# Replacements in a minibinder against a Marinobacter lipocalin-like protein

The target was a lipocalin-like protein from an unclassified Marinobacter.

Target sequence: MTKFIFALTATLLLTACGSSNIEPFLGTWIEVKDNGYEQMTLTVTKDSSDKVNMLHDRIITKTNVTFLVSDEKLVDLRNDQTKFELDGDYLVTVDADPTRYQKK

Starting binder sequence: SYLYRRAKAYASGKEFSSKEANNLLKGVITEMLKYLGEGDNIEVSFDNLKDVELRRRMASLYVRAMEGKISKRDAKREYDRIIDDIIRALQQ

Backbone model:
């Protein structure tokens, strides 16, 4: 009679990878430009331990988005796209023509 | 949809009163922001835009976006330019 040896592999899922530090994002960010036109602003507030709310004020429009904070990035939960990331003292849009914002 | 049909008529040259055109424009801006994924709880506020060409440009963009004749990337770029032009016109 052959004995079956069960190798019990205890796979511990390490869920503590990556930090969700929202604090660097909180506050008011002002669009970096010097062309004399009114500057866009981002107002970032706490939603939860790993999420922020952003009010985007573009003079005649205002929009709100809730982002997941992951590794100095703001991720749009509706499509899993990174929309903003920290670059030193700037908050920068992730697109072909980046807009830079500086904390007020 | 009702907004799409009105926007298409306006973009094609149908005359609207200034009040009707500005109300159409607020609706079009709201739907463009939804289409572009720019957020929830959208507020659009302005009064007395008089520039007919700017209003027709935004309506035309919306129509092209709904008809699939422009990519999201190009639509966002054009939207941003038209919004900047509207803001400048309102500040004069």
């Amino acid at each position: 009679m052959t004995k079956f040896i069960f190798a019990l592999t205890a796979t511990l899922l390490l869920t503590a990878c990556g930090s969700s530090n929202i604090e660097p994002f909180l506050g008011t960010w002002i669009e970096v430009k010097d062309n004399g036109y009114e500057q866009m602003t981002l107002t970032v507030t706490k939603d939860s331990s790993d999420k922020v709310n952003m009010l985007h004020d573009r003079i005649i429009t205002k929009t709100n988005v809730t982002f997941l904070v992951s590794d100095e990035k703001l991720v749009d939960l509706r499509n899993d796209q990174t929309k903003f990331e920290l670059d030193g003292d700037y908050l920068v849009t992730v697109d072909a023509d980046p807009t830079r914002y500086q904390k007020k | 949809s009702y907004l799409y049909r009105r926007a298409k008529a306006y973009a094609s040259g149908k005359e609207f009163s200034s009040k009707e055109a500005n109300n159409l424009l607020k609706g079009v801006i709201t739907e463009m922001l939804k289409y572009l994924g720019e957020g929830d709880n959208i507020e659009v506020s302005f009064d007395n835009l008089k520039d007919v060409e700017l209003r027709r440009r935004m309506a035309s963009l919306y129509v092209r976006a709904m008809e699939g004749k422009i990519s999201k990337r190009d639509a966002k770029r054009e939207y941003d330019r038209i919004i900047d032009d509207i803001i400048r016109a309102l500040q004069q």

All structures, and all judgements of whether binding rose, fell or held, were computed rather than measured.

Mutant 1. Introduced into the binder, L33->F/E38->D gave a predicted affinity that was severely compromised. In helix 2, L33 had rested against target T61 and T63, whereas phenylalanine reached only T63. In the following loop, position 38 lost its backbone hydrogen bond to target T63, and the new aspartate lay near the like-charged target D76. Binder D40 also lost its backbone pairing with target N64. Either replacement could have been responsible, and neither was kept.

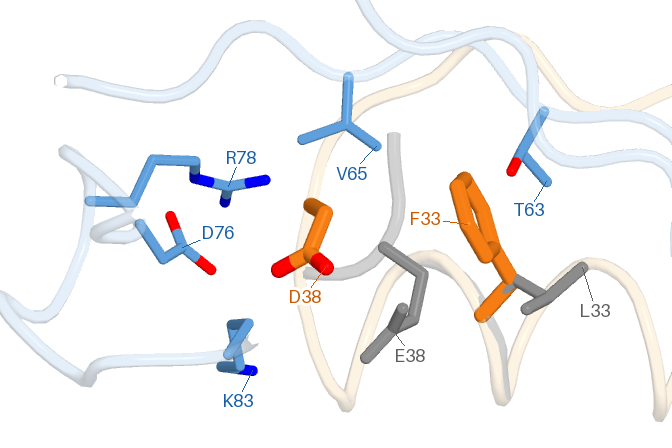
L33->F/E38->D near target T63, D76 and R78, with the old binder laid onto the new pose (old side chains gray, new ones orange, target residues blue). Only one of the repeated predictions is pictured each time, with dashes for its possible hydrogen bonds; the discussion ignores those that don't recur across predictions.

Mutant 2. With I87->M in place, modelled binding was weaker than for the parent sequence. In helix 4, I87 had packed against target I59 and I60. Methionine kept these partners and added target R58, so the contacts did not explain the decline. A branched, less flexible side chain may suit this hydrophobic patch better, and isoleucine was retained.

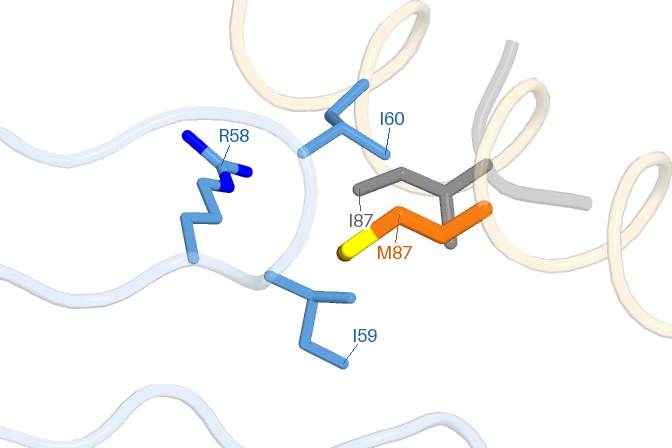
I87->M with target R58, I59 and I60.

Mutant 3. The V44->M variant was predicted to bind worse and was dropped. V44, in the binder's strand, had only grazed target I60 and T61, while methionine packed against T61. The added contact brought no benefit, possibly because a compact, β-branched residue better supports the strand here.

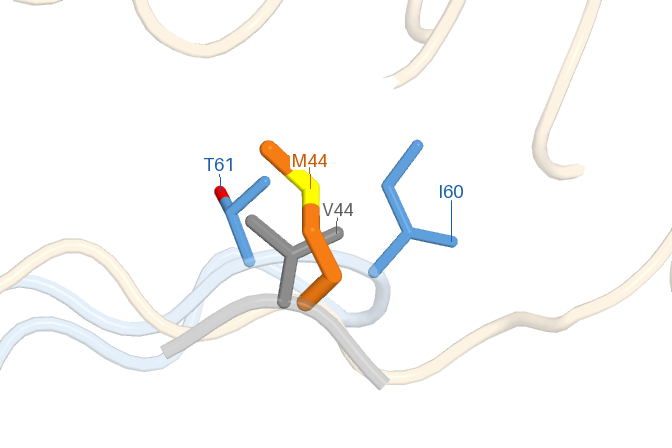
V44->M with target I60 and T61.

Mutant 4. The replacements I42->M/Q91->E gave a computed affinity that was conserved. Before and after, strand position 42 only brushed target K62 and T63, and position 91 in helix 4 only brushed target E38. Such marginal contact may explain why a new negative charge near E38 was tolerated. The parent sequence was unchanged.

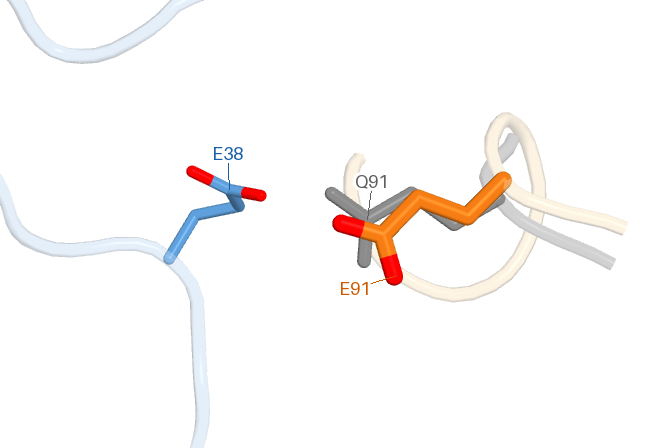
Q91->E with target E38.

Mutant 5. With E38->L/I83->V in place, predicted binding was about the same as for the parent sequence. Binder position 38 kept its hydrogen bond to target T63, which used the backbone and so did not require glutamate. In helix 4, valine preserved the packing of I83 against target R58 and also met I60. Neither replacement was carried forward.

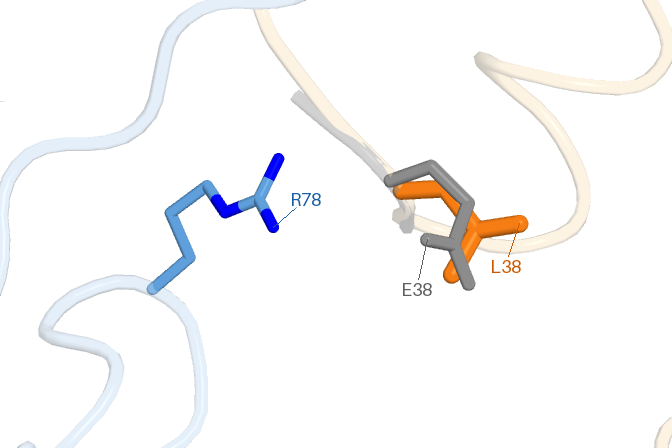
E38->L with target R78.

Mutant 6. The G37->D variant was predicted to bind better and became the parent sequence. Glycine and aspartate both made a backbone hydrogen bond from this binder loop to target R78, so no new contact accounted for the gain. A negative charge near the arginine was a plausible contributor, as was reduced loop flexibility.

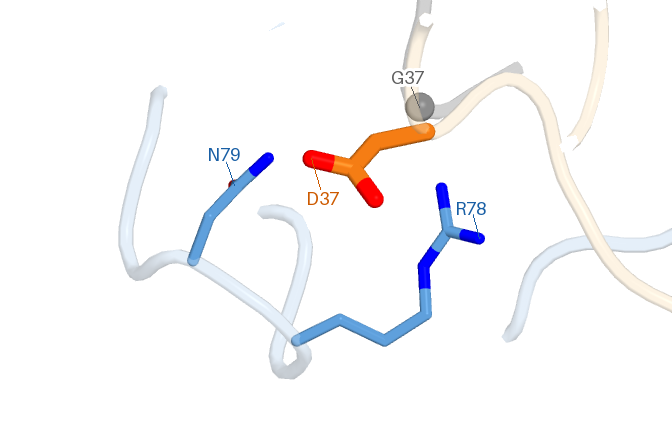
G37->D with target R78 and N79.

Mutant 7. Introduced into helix 4, Y79->W/D84->E compromised the predicted affinity. Y79 had lightly touched target R58 and T61, and tryptophan skimmed only R58. The salt bridge from D84 to R58 disappeared, although glutamate carries the same charge. Binder D80 also lost its packing and backbone hydrogen bond with R58, and binder K76 came near this like-charged residue. Disruption around R58 probably caused the decline, and the pair was discarded.

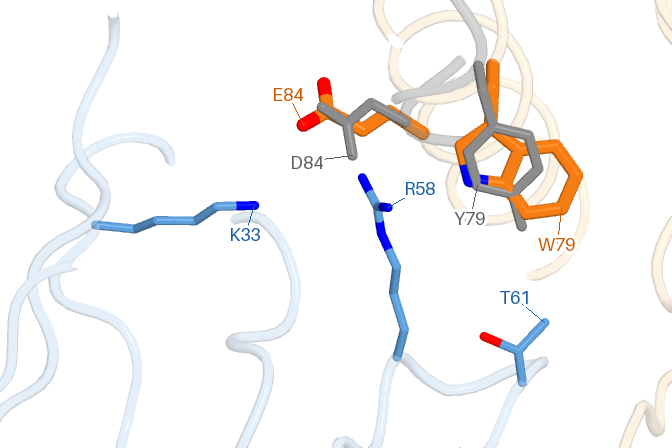
Y79->W/D84->E with target K33, R58 and T61.

Mutant 8. With D40->E/N41->V in place, computed binding was stronger than for the parent sequence. Position 40 kept its backbone pairing with target N64, and position 41 remained at the margin of the interface. The neighbouring I42, however, gained backbone pairing with target K62 and packed against K62 and T63. Valine favors β-structure and may have aligned the binder's strand more closely with the target's. Both replacements entered the parent sequence.

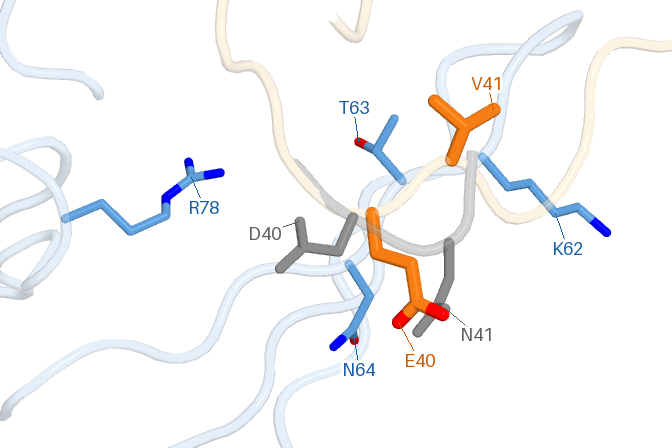
D40->E/N41->V with target K62, T63, N64 and R78.

Mutant 9. The G39->E/L90->G variant was expected to bind far worse and was dropped. In the loop, G39 had made little contact, whereas glutamate hydrogen-bonded to target T63 and packed against T63 and V65. A salt bridge between binder D37 and target R78, present in the parent sequence, was lost. In helix 4, position 90 gave up its slight contact with target I60. Removing a loop glycine and placing one in a helix could each have strained the binder.

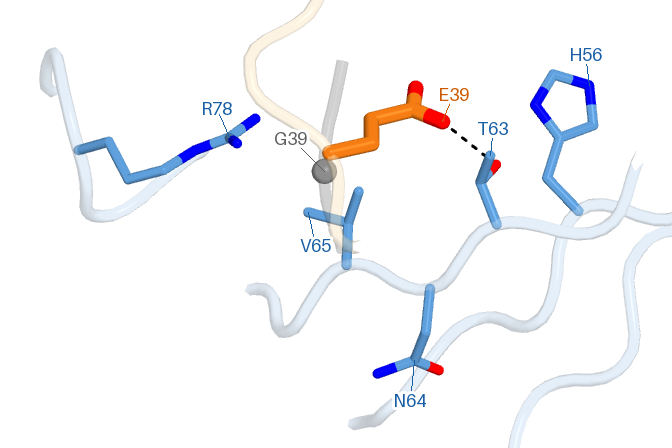
G39->E with target T63, V65 and R78.

Mutant 10. Introduced into the binder, Y2->D/E40->D left the predicted affinity conserved, and the parent sequence stood. Position 2, in helix 1, made no lasting target contact with either residue. The restored D40 paired with the backbone of target N64 just as glutamate had. This suggested that N41->V had supplied most of the gain in mutant 8.

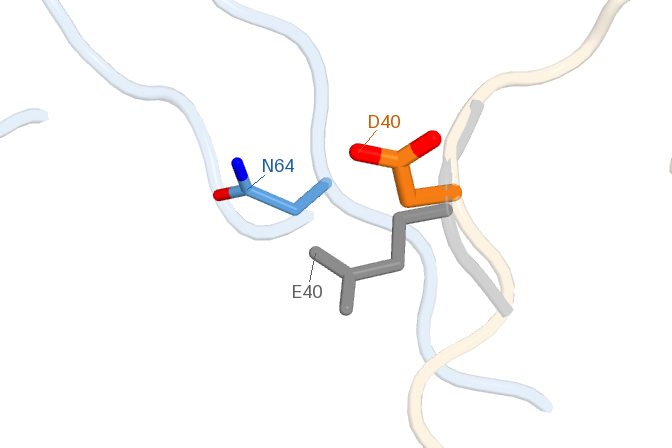
E40->D with target N64.

Mutant 11. With I87->Y in place, modelled binding was weaker than for the parent sequence. Tyrosine kept the contact with target I59 but not with I60. Binder F46 also left I60, and binder Q91 lost its hydrogen bond and packing with target E38. Binder I83 and I86 gained contact with I60, but the ring appeared to fit this patch less well than isoleucine, which was retained.

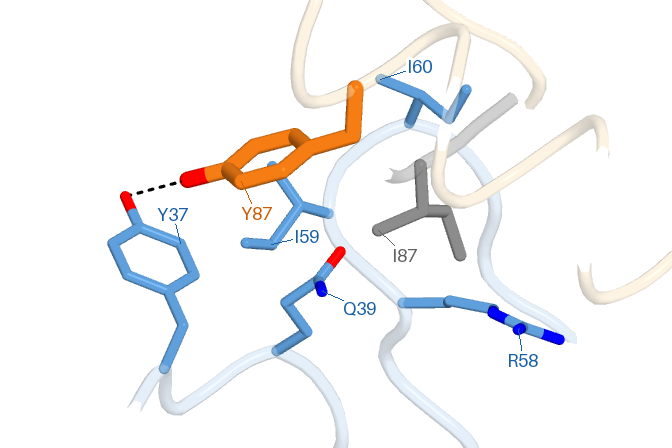
I87->Y with target Y37, I59 and I60.

Mutant 12. The L33->A/Q91->R variant was predicted to bind far worse and was discarded. Alanine lost the packing of L33 against target T61 and T63, and binder I42 also left T63. Q91 had packed against target Y37 and E38 and hydrogen-bonded to the latter, while arginine made only a salt bridge with E38. Lost packing probably outweighed the new charge pair, although the replacements were not tested separately.

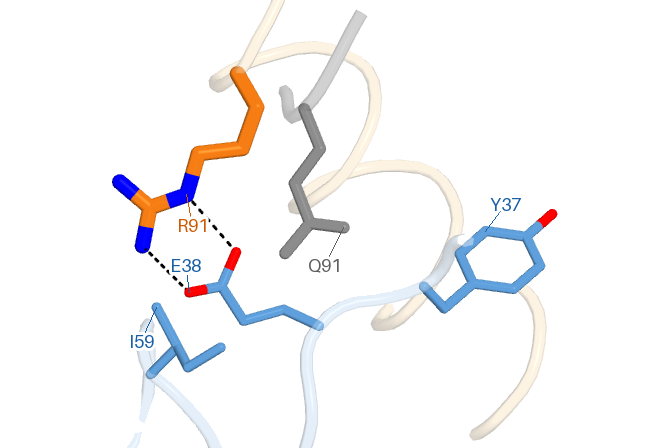
Q91->R with target Y37, E38 and I59.

Mutant 13. The replacements L33->V/D80->A gave a computed affinity that was severely compromised. The shorter valine scarcely reached target T63 and no longer met T61. In helix 4, alanine kept the backbone hydrogen bond to target R58 but lost the salt bridge and packing of D80. The pair was rejected, as the earlier pairs that removed L33 had been.

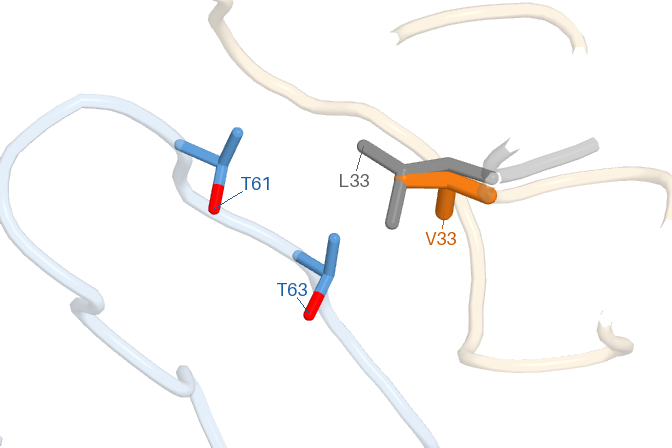
L33->V with target T61 and T63.

Mutant 14. With V41->M in place, predicted binding was far weaker than for the parent sequence. Both side chains only grazed target K62 and T63, and no contact was lost elsewhere, so the contacts did not explain the result. Valine, which was retained, may have mattered more for the shape of the strand than for touching the target.

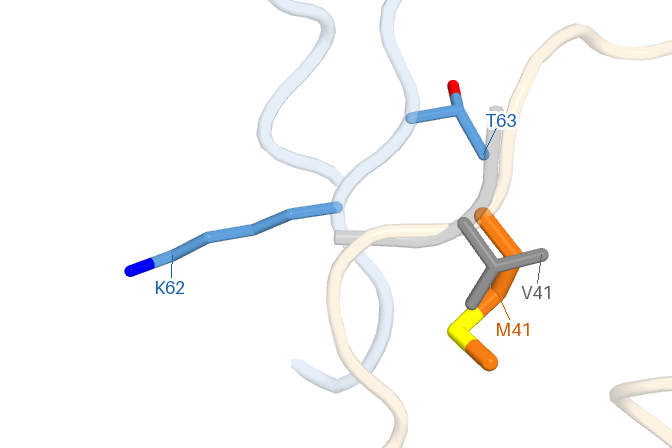
V41->M with target K62 and T63.

Mutant 15. The D37->I/V44->W variant was expected to bind far worse and was dropped. Isoleucine lost the salt bridge and backbone hydrogen bond that D37 had made with target R78. Tryptophan packed against target T61, as methionine had, but binder I42 came away from target T63 and N64, and binder I87 from target I60. Both the loss of the acid and the added bulk in the strand may have contributed.

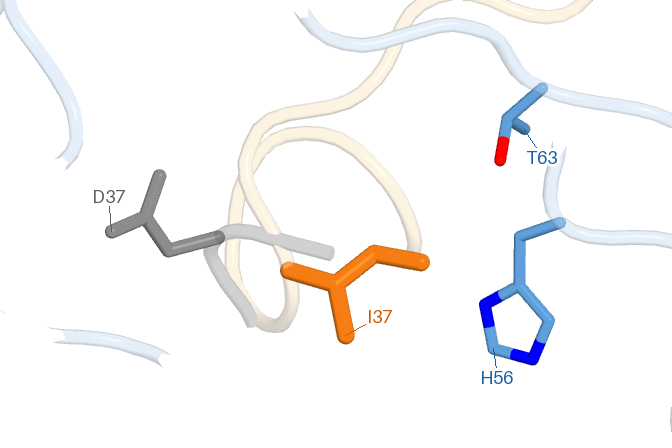
D37->I with target H56 and T63, the old binder laid onto the new pose.

Mutant 16. Introduced into helix 4, D80->W gave a predicted affinity that was conserved, and it was not adopted. Tryptophan packed against target R58 without the salt bridge or backbone hydrogen bond of aspartate, while binder D84 and D85 gained contacts with target Y37. An aromatic ring can lie favorably against arginine, which may have compensated. The dispensability of this salt bridge pointed toward L33->V as the costlier replacement in mutant 13, though alanine offered no comparable packing.

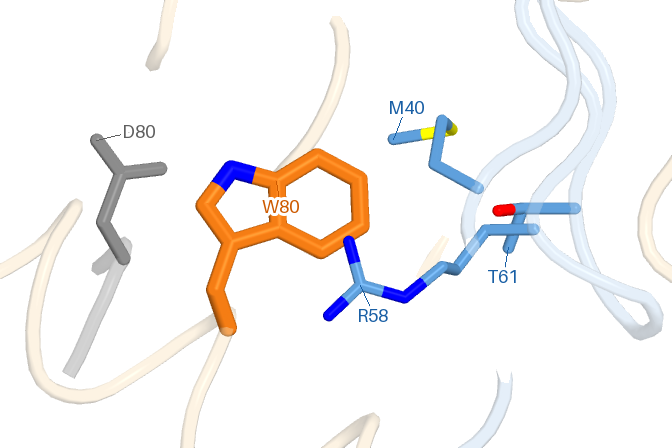
D80->W with target M40, R58 and T61.

Mutant 17. With E40->N/Q92->E in place, computed binding was about the same as for the parent sequence, which was kept. Asparagine maintained the backbone pairing with target N64, and the terminal position 92 stayed in slight contact with target Y37. The salt bridge from binder D37 to target R78 was absent without evident cost, suggesting that it was not essential.

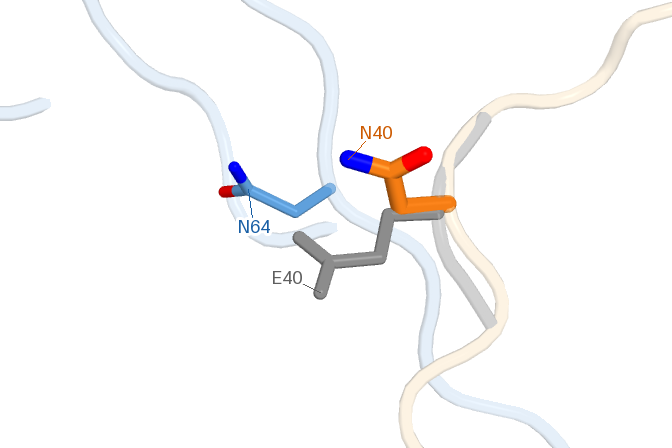
E40->N with target N64.

Mutant 18. The I83->W variant showed neither gain nor loss in predicted binding and was not carried forward. I83 had packed against target R58, and tryptophan extended this to target M40, I59 and I60. However, binder L33 lost contact with target T63, D37 its salt bridge with target R78, and D80 its backbone hydrogen bond to R58. These losses may have offset the wider packing.

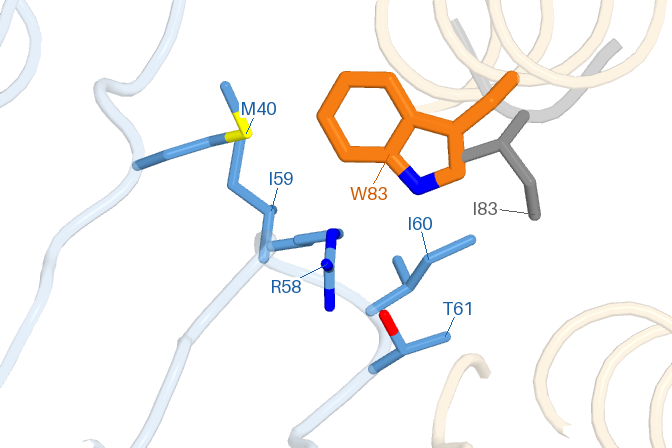
I83->W with target M40, R58, I59 and I60.

Mutant 19. Introduced into the binder, V41->N/I87->A gave a predicted affinity that was compromised, and the pair was rejected. With asparagine restored at the edge of the interface, binder I42 lost its backbone pairing with target K62 and its packing against K62 and N64, undoing much of the change seen in mutant 8. Alanine at position 87 reached target I59 but not I60. Either loss could have accounted for the decline.

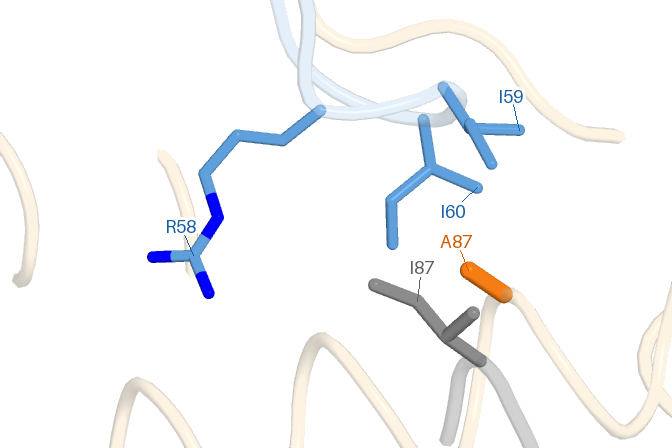
I87->A with target R58, I59 and I60.

The best design overall was mutant 8, which carried G37->D/D40->E/N41->V. It was predicted to bind far better than the starting binder, and its interface was modelled with confidence.

Final binder sequence: SYLYRRAKAYASGKEFSSKEANNLLKGVITEMLKYLDEGEVIEVSFDNLKDVELRRRMASLYVRAMEGKISKRDAKREYDRIIDDIIRALQQ

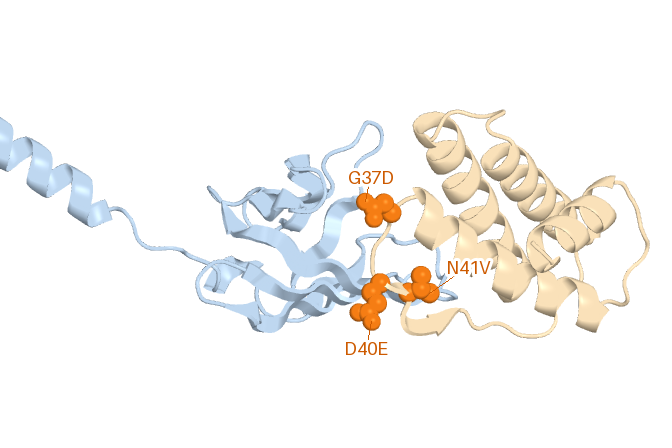
The final complex, with the target pale blue, the binder pale orange and the side chains that differ from the start as orange spheres.

The predictions favored a binder that paired its backbone with the target's, joining binder positions 40, 42, 43 and 45 to target N64, K62 and I60. Along this stretch, position 40 accepted aspartate, glutamate or asparagine, while compact valines were preferred at 41 and 44 and methionine was unfavorable at both. In the preceding loop, aspartate at 37, near target R78, was favored over glycine.

Hydrophobic packing flanked the strand. Leucine at binder position 33 covered target T61 and T63, and every mutant lacking it fared far worse in the predictions, although each carried a second replacement. Isoleucine at 87, joined by F46, suited the patch formed by target I59 and I60 better than the longer, aromatic or smaller residues tried. Target R58 was held by binder D80, I83 and D84, with tryptophan tolerated at either 80 or 83, and binder Q91 met target Y37 and E38. The predictions argued against disturbing the strand pairing, replacing L33 or I87, or broadly loosening the contacts with R58, and larger side chains that merely added contacts brought no expected gain.